The surface this antibody Fv covered was a face of β-strands, rich in aromatic and leucine side chains and bordered by loops and helical turns carrying charged residues. It belonged to a maltogenic amylase-like C-terminal domain-containing protein from Thermobifida cellulosilytica.

Target sequence: MIGVRREHPAFGVGDYTELDSSNPSVLAFARRHATPEGEDVVVCVNNLSRFPQPVEVRLPAREGDVPVELTGGVAFPAVGEQALYRLTLPGYGFYWFAIRSSEVTP

Starting Fv: VH: EVQLVQSGAEVKKPGSSVKVSCKASGYTYDFRLMHWVRQAPGQGLEWIGYIVIGVSKAKYAQKFQGRVTLTSDKSTSTAYMELSSLRSEDTAVYYCARADDDDPDKLVWGQGTTVTVSS VL: DIQMTQSPSSLSASVGDRVTITCRASEHVDIYVSWYQQKPGKVPKLLIYNADNLEEGVPSRFSGSGSGTDFTLTISSLQPEDVATYYCQHSYDLTLTFGQGTRLEIK

The two are predicted to dock like this:
Amino acid sequence: MIGVRREHPAFGVGDYTELDSSNPSVLAFARRHATPEGEDVVVCVNNLSRFPQPVEVRLPAREGDVPVELTGGVAFPAVGEQALYRLTLPGYGFYWFAIRSSEVTP
Amino acid sequence: EVQLVQSGAEVKKPGSSVKVSCKASGYTYDFRLMHWVRQAPGQGLEWIGYIVIGVSKAKYAQKFQGRVTLTSDKSTSTAYMELSSLRSEDTAVYYCARADDDDPDKLVWGQGTTVTVSS
Amino acid sequence: DIQMTQSPSSLSASVGDRVTITCRASEHVDIYVSWYQQKPGKVPKLLIYNADNLEEGVPSRFSGSGSGTDFTLTISSLQPEDVATYYCQHSYDLTLTFGQGTRLEIK
């Protein structure tokens, strides 16, 4: 967690926006930060419950954008219609994604 | 082990507001819940609400909706509870509580802050 | 909202007696019930967590049991220092919900 924060400027300094989440136990938000190359967006999806929780989140992304999970650098499936994104998180689990238009090839 | 240290006792008049602080020892992780609980003299423990540390999201018990505001300041590891339009029945000891860093099934409690509302 | 109902609201017992306090949740809360002891002017003290786990430093005369909706705190042999109010509490969801408390006194 601390290493991810240091490597991605939007994580600590970007504008905060809460995202639509289908599950009240799952907090989803985005931070945005303008850079010379465009806009950095980090999406944080956090399970506040001790139980595994499914969630559907509307991502601040366009159809075809690829979320990159920040801990492992793993590309996740491209965003579909309406930017709805389904995840299942373990108890207290989280996903943090970088969203960059045209940066990642799936 | 985290320790929670609360601000000192307050004496208030009806209709005024009170703001209680709760400072956590050590470093503060994002997305921990800080709960607030009160206890009127001779009464049981009553949950007020929680704030999610690191963001401005809070949930309030229905009884307190509209009169309580929970906030936090991550840079100082401090959570705040503000209760407005005070009445005599708000006289109570107010506690902050959160999960232990090492065992999230256990709560760690602040020492309590006595708020007395009298005319 | 899930409610916690304790029984009895108060009781008197003699030193050496076995004391039982019950707590019923209005909905299933699995094992996620804690028991607290509170003496006047003090913060609540954790005795039991996750229904039956004894907190470190708590005397072995205290025990807990139950799952689902019905939970029990037992003091096997009451001591004078056990005079207190006892609370059950669930954390099954993100809220904290307490029973109304059971005041325990020595006859």

All structures and outcomes here came from computer predictions of the interface, and none was measured. Antibody residues carry a VH or VL prefix and are numbered sequentially along each chain; residues without one belong to the target.

In the starting model, VH F31 lay against the target's F29, N46 and W96, while VL gathered around the loop running from L48 to F51. Salt bridges joined VH K57 to E18 and VH D105 to R50. Each mutant was built on the running best and compared with it.

The first mutant paired VL V29->I with VL S91->D. VL V29 had no stable contact with the target, whereas VL S91, in CDR-L3, made hydrogen bonds to R50. The pair ranked higher and became the running best. VL I29 still made no steady contact, but VL D91 formed a salt bridge with R50. Nearby, VH L33 met L48 and VL Y32 left R50. A negative charge beside the arginine was the likeliest source of the gain, though the two substitutions were not tested separately.

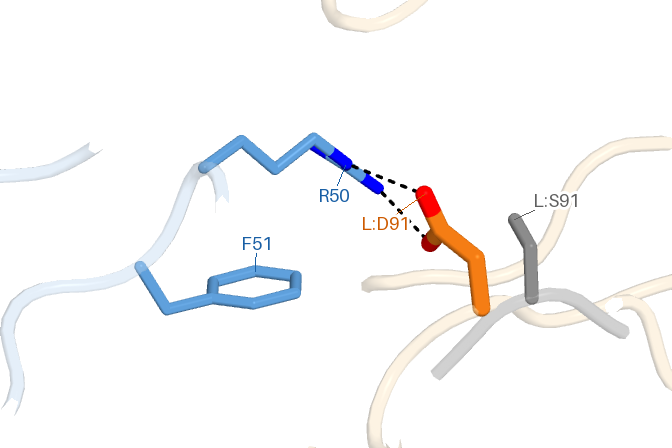
VL S91->D beside R50 and F51, with the old side chain in gray, the new one in orange and target residues in blue. These views use one predicted model apiece and draw its polar contacts as dashes; the description keeps to bonds found in a majority of the models.

Next came VH V52->A with VL Y92->F. The valine, in CDR-H2, had rested on L48, and the tyrosine, in CDR-L3, on F51. This mutant came out behind in the prediction and was dropped. VL F92 kept the contact with F51, but VH A52 only grazed L27. Trimming the valine probably cost hydrophobic packing that new contacts elsewhere did not repay.

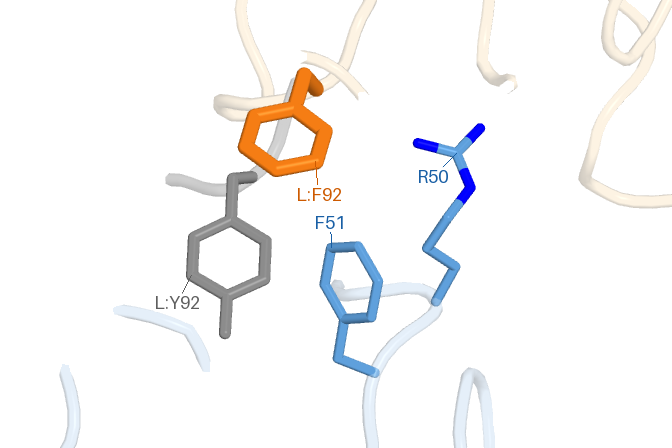
VL Y92->F near the target's R50 and F51.

VL L94->M replaced a CDR-L3 leucine that sat against S25, L48 and S49. The substitution was predicted to be neutral, and the leucine stayed. Methionine touched the same residues, although the Fv shifted on the target, suggesting that a flexible nonpolar side chain of similar bulk could do the same job.

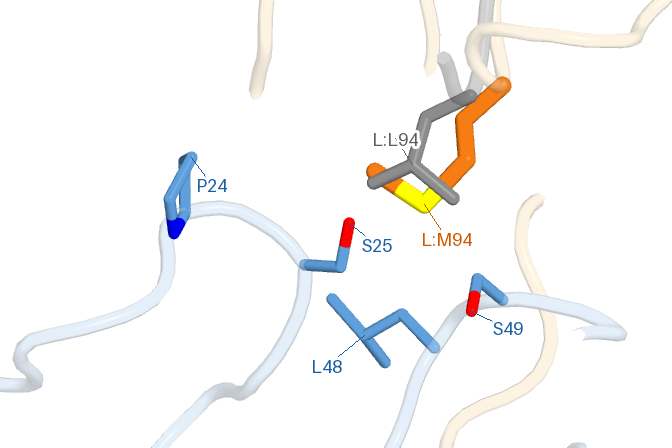
VL L94->M among the target's P24, S25, L48 and S49.

In CDR-L1, VL Y32->M exchanged a tyrosine that leaned on F51. It came out ahead in the prediction and was kept. Methionine also lay against F51, while VL N50 gained a hydrogen bond to R50 and VL Y92 lost touch with F51. The slimmer side chain may have let its neighbours settle more comfortably around this target loop.

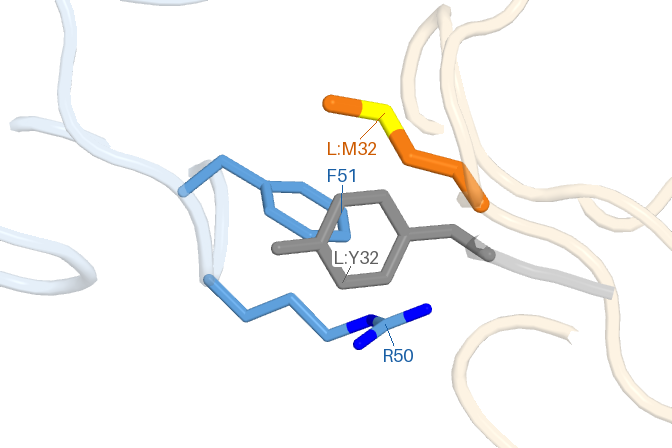
VL Y32->M next to the target's R50 and F51.

VH K57->N altered a CDR-H2 lysine that paired with E18 and lay along L27. The mutant ranked lower, so the lysine was retained. Asparagine still reached L27, but the salt bridge was gone. With no other contact changing, the missing charge pair was the most plausible cause.

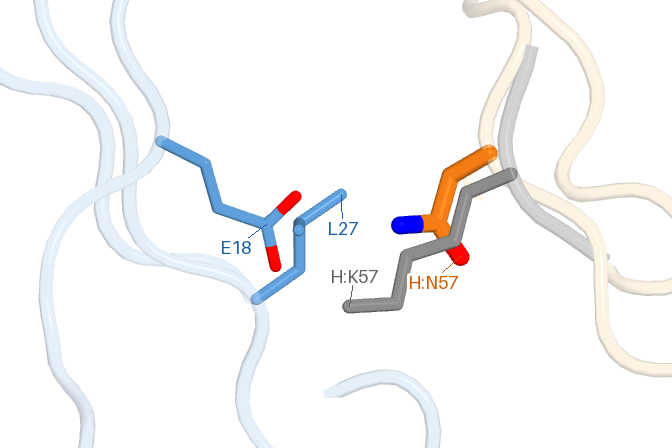
VH K57->N with the target's E18 and L27.

VH G54->L and VH A99->P arrived together. The CDR-H2 glycine had made no lasting contact, and the CDR-H3 alanine only brushed the target's Y92. The combination was predicted to be advantageous, and both substitutions joined the running best. VH L54 nestled against Y16, F29 and W96, and VH P99 pressed on the target's Y92. CDR-H1 also engaged further: VH Y29 and VH F31 reached F94, and VH F31 gained a backbone hydrogen bond to N46, though VH R32 and VH V52 each gave up some packing. Covering an aromatic patch with leucine was an appealing explanation, but the proline, which can stiffen a loop, may have shared the credit.

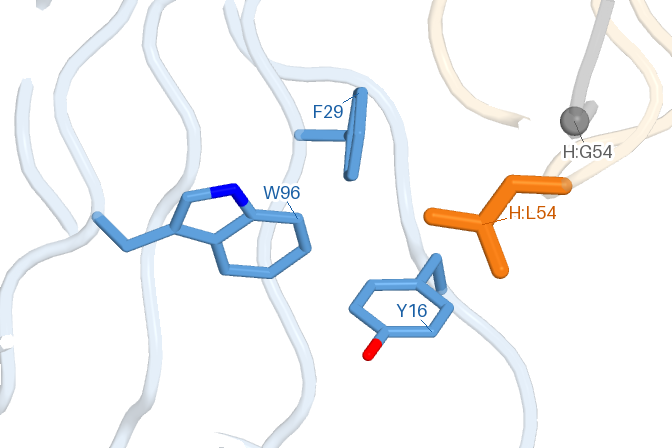
VH G54->L facing the target's Y16, F29 and W96.

VL L94->V revisited the leucine that now touched L48 and S49. This mutant was predicted to bind much more weakly and was set aside. Valine kept both contacts and added S25, so its immediate surroundings did not explain the drop. Farther away, CDR-H1 lost its contacts with F94 and its backbone hydrogen bond to N46. Perhaps the shorter, β-branched valine seated the Fv differently from leucine or methionine.

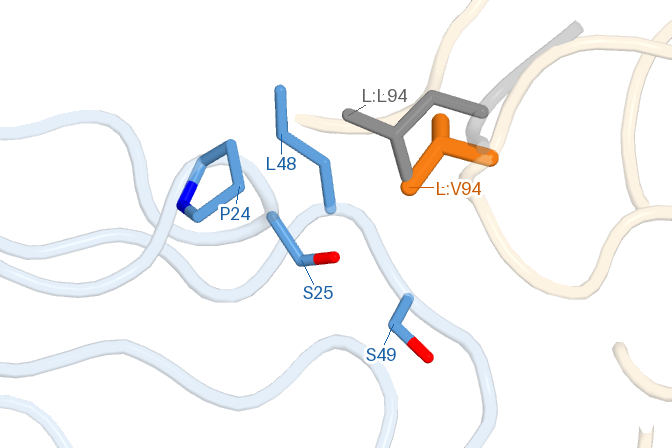
VL L94->V alongside the target's P24, S25, L48 and S49.

Another mutant combined VH D30->Y with VH V52->Y. The aspartate, in CDR-H1, had formed a salt bridge with R5, and the valine now rested on L27. It ranked far lower, and neither tyrosine was kept. VH Y52 spread over L27, N46 and L48 and hydrogen bonded to N46, but VH Y30 found no steady partner. CDR-H1 also lost packing on I2 and F94 and its backbone bond to N46. The broken salt bridge and loosened loop probably outweighed the added contacts.

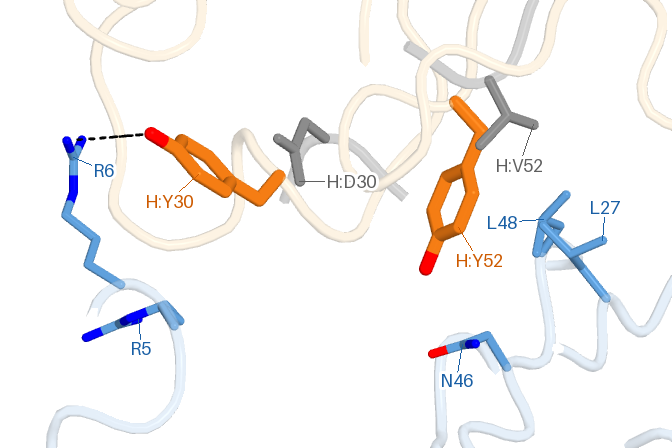
VH V52->Y and VH D30->Y with the target's R5, R6, L27, N46 and L48.

VH L54->W was then tried with VH P104->F. The leucine had covered Y16, F29 and W96, while the CDR-H3 proline held the target's Y92 through packing and a backbone hydrogen bond. The pair was predicted to be strongly deleterious and was discarded. Tryptophan merely skimmed F29 and R31, and phenylalanine stayed on the target's Y92 without the hydrogen bond. The indole may have been too bulky for the aromatic patch, although either substitution could have done the harm.

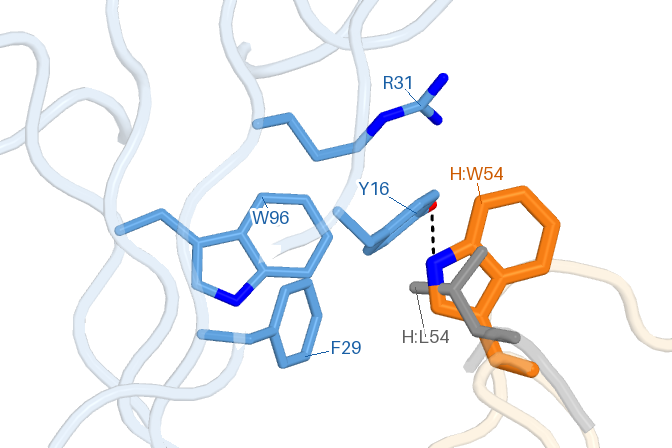
VH L54->W near the target's Y16, F29, R31 and W96.

VH L54->I changed the same leucine, this time alongside VL I31->L, at a CDR-L1 position that touched F51. These substitutions were predicted to be tolerated, with no clear gain, and the running best stood. VH I54 preserved the contacts with Y16, F29 and W96, while VL L31 had no consistent hold on the target. The patch seemed to accept either isomer, and the lost F51 contact appeared to matter little.

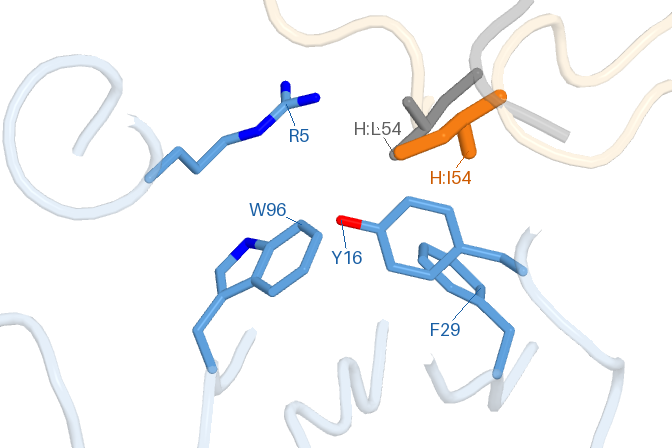
VH L54->I with the target's R5, Y16, F29 and W96.

VL D91->Q put a neutral amide in place of the aspartate paired with R50. The mutant came out behind in the prediction, and the aspartate remained. Glutamine hydrogen bonded to the target's Y92 instead, apparently a poor trade for the salt bridge. Because it was made alone, this substitution strengthened the case for a negative charge here.

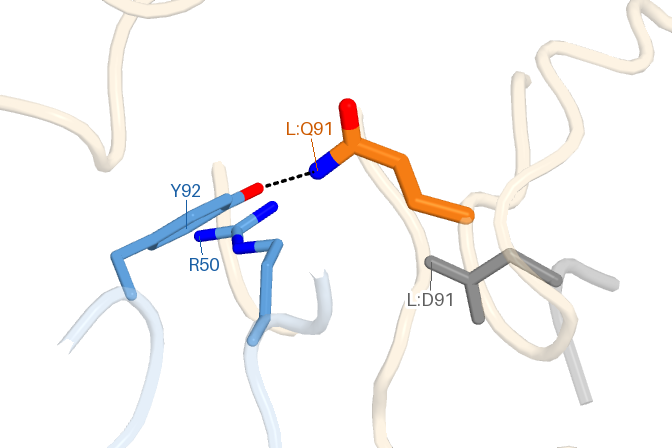
VL D91->Q beside the target's R50 and Y92.

In the next mutant, VH L54->V accompanied VH P99->R. The leucine had lain on Y16, F29 and W96, and the proline on the target's Y92. Predicted binding was much weaker, and the pair was dropped. Valine touched Y16 and F29 but fell short of W96, arginine still met the target's Y92, and VH F31 lost its backbone bond to N46. Shorter reach, a more flexible CDR-H3 or the added charge could each have contributed.

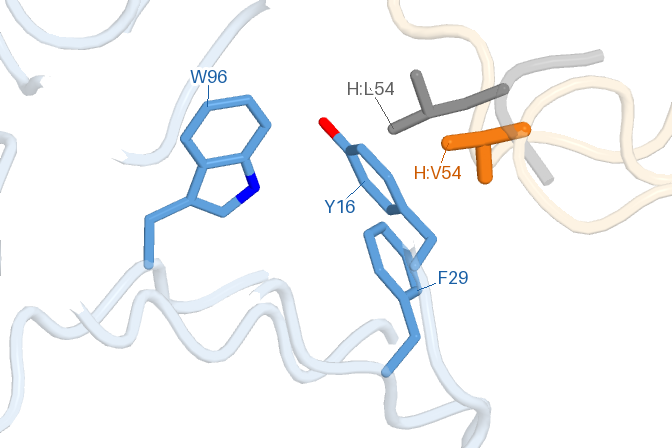
VH L54->V opposite the target's Y16, F29 and W96.

VH L33->Y replaced a CDR-H1 leucine resting on L48. It was predicted to be severely damaging and went no further. Tyrosine kept that contact and even added a hydrogen bond to the backbone of L48, so the contacts offered no explanation. One possibility was that the larger ring fitted awkwardly in a space suited to leucine.

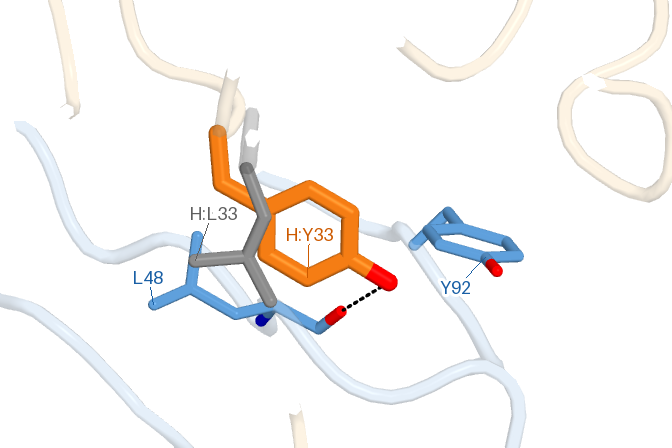
VH L33->Y next to the target's L48 and Y92.

VL D91->R reversed the charge of the aspartate that bridged to R50. This mutant ranked far lower, leaving the running best unchanged. The prediction could not place it reliably on the target, so no new contacts could be read. Repulsion between the two arginines would fit the pattern seen with serine, aspartate and glutamine.

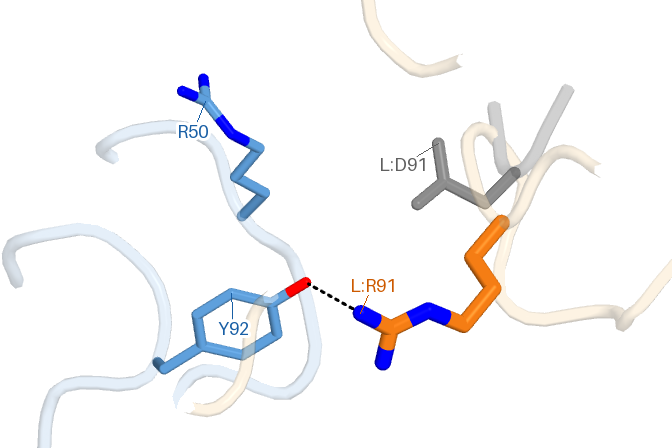
VL D91->R with the target's R50 and Y92.

VH F31->M was combined with VH L54->F. The original phenylalanine had touched F29, N46, F94 and W96 and made the backbone bond to N46, while the leucine spanned Y16, F29 and W96. The mutant fell far behind in the prediction and was not kept. VH M31 reached L27, F29 and N46 but lost F94, W96 and the hydrogen bond, and VH F54 held only F29. Both replacements were hydrophobic, which suggested that shape mattered on this face too.

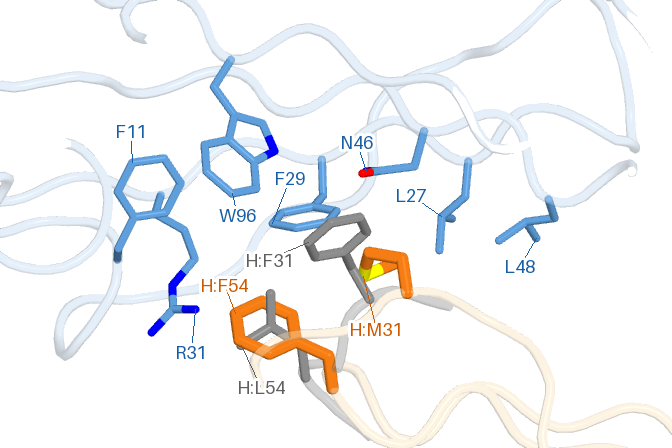
VH F31->M and VH L54->F amid target residues including L27, F29, N46 and W96.

VH F31->I changed that same well-connected phenylalanine, together with VL S34->M, at a CDR-L1 serine that scarcely reached R50. The pair was predicted to be highly deleterious and was set aside. Methionine settled against R50, but isoleucine retained only the packing on N46, and VH L54 slipped off W96. As with methionine at VH 31, losing the ring was the likely problem, though neither mutant isolated it.

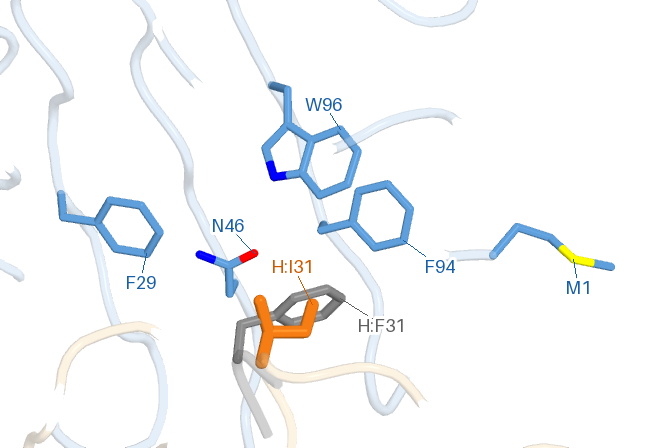
VH F31->I near the target's F29, N46, F94 and W96.

The best design overall was the sixth mutant, carrying VH G54->L, VH A99->P, VL V29->I, VL Y32->M and VL S91->D. It ranked far higher than the starting Fv, and its interface was predicted with confidence.

Final Fv: VH: EVQLVQSGAEVKKPGSSVKVSCKASGYTYDFRLMHWVRQAPGQGLEWIGYIVILVSKAKYAQKFQGRVTLTSDKSTSTAYMELSSLRSEDTAVYYCARPDDDDPDKLVWGQGTTVTVSS VL: DIQMTQSPSSLSASVGDRVTITCRASEHIDIMVSWYQQKPGKVPKLLIYNADNLEEGVPSRFSGSGSGTDFTLTISSLQPEDVATYYCQHDYDLTLTFGQGTRLEIK

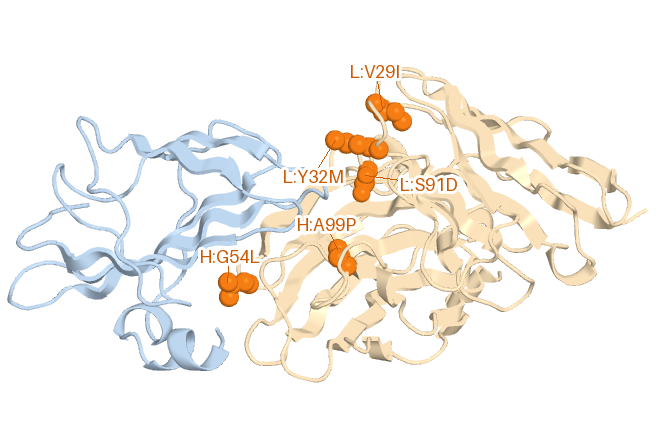
The whole final complex, with the target in pale blue, the Fv in pale orange and side chains that differ from the start as orange spheres.

Overall, the predictions favored a binder that covered the target's aromatic face with well-fitted nonpolar side chains: phenylalanine at VH 31 over F29, F94 and W96, and leucine or isoleucine at VH 54 across Y16, F29 and W96. They preferred leucine at VH 33 and leucine or methionine at VL 94 beside L48, and methionine over tyrosine at VL 32 against F51. The best design also set prolines at VH 99 and VH 104 against the target's Y92. Around this packing, the predictions favored complementary charges, most clearly aspartate at VL 91 for R50 and lysine at VH 57 for E18, with VH D105 also pairing with R50 and VH D30 with R5.

They disfavored breaking salt bridges, placing a positive charge at VL 91, shortening VL 94 to valine or enlarging VH 33 to tyrosine. On the less direct evidence of paired substitutions, they also argued against removing the ring at VH 31, replacing valine with alanine or tyrosine at VH 52, and putting valine or an aromatic residue at VH 54.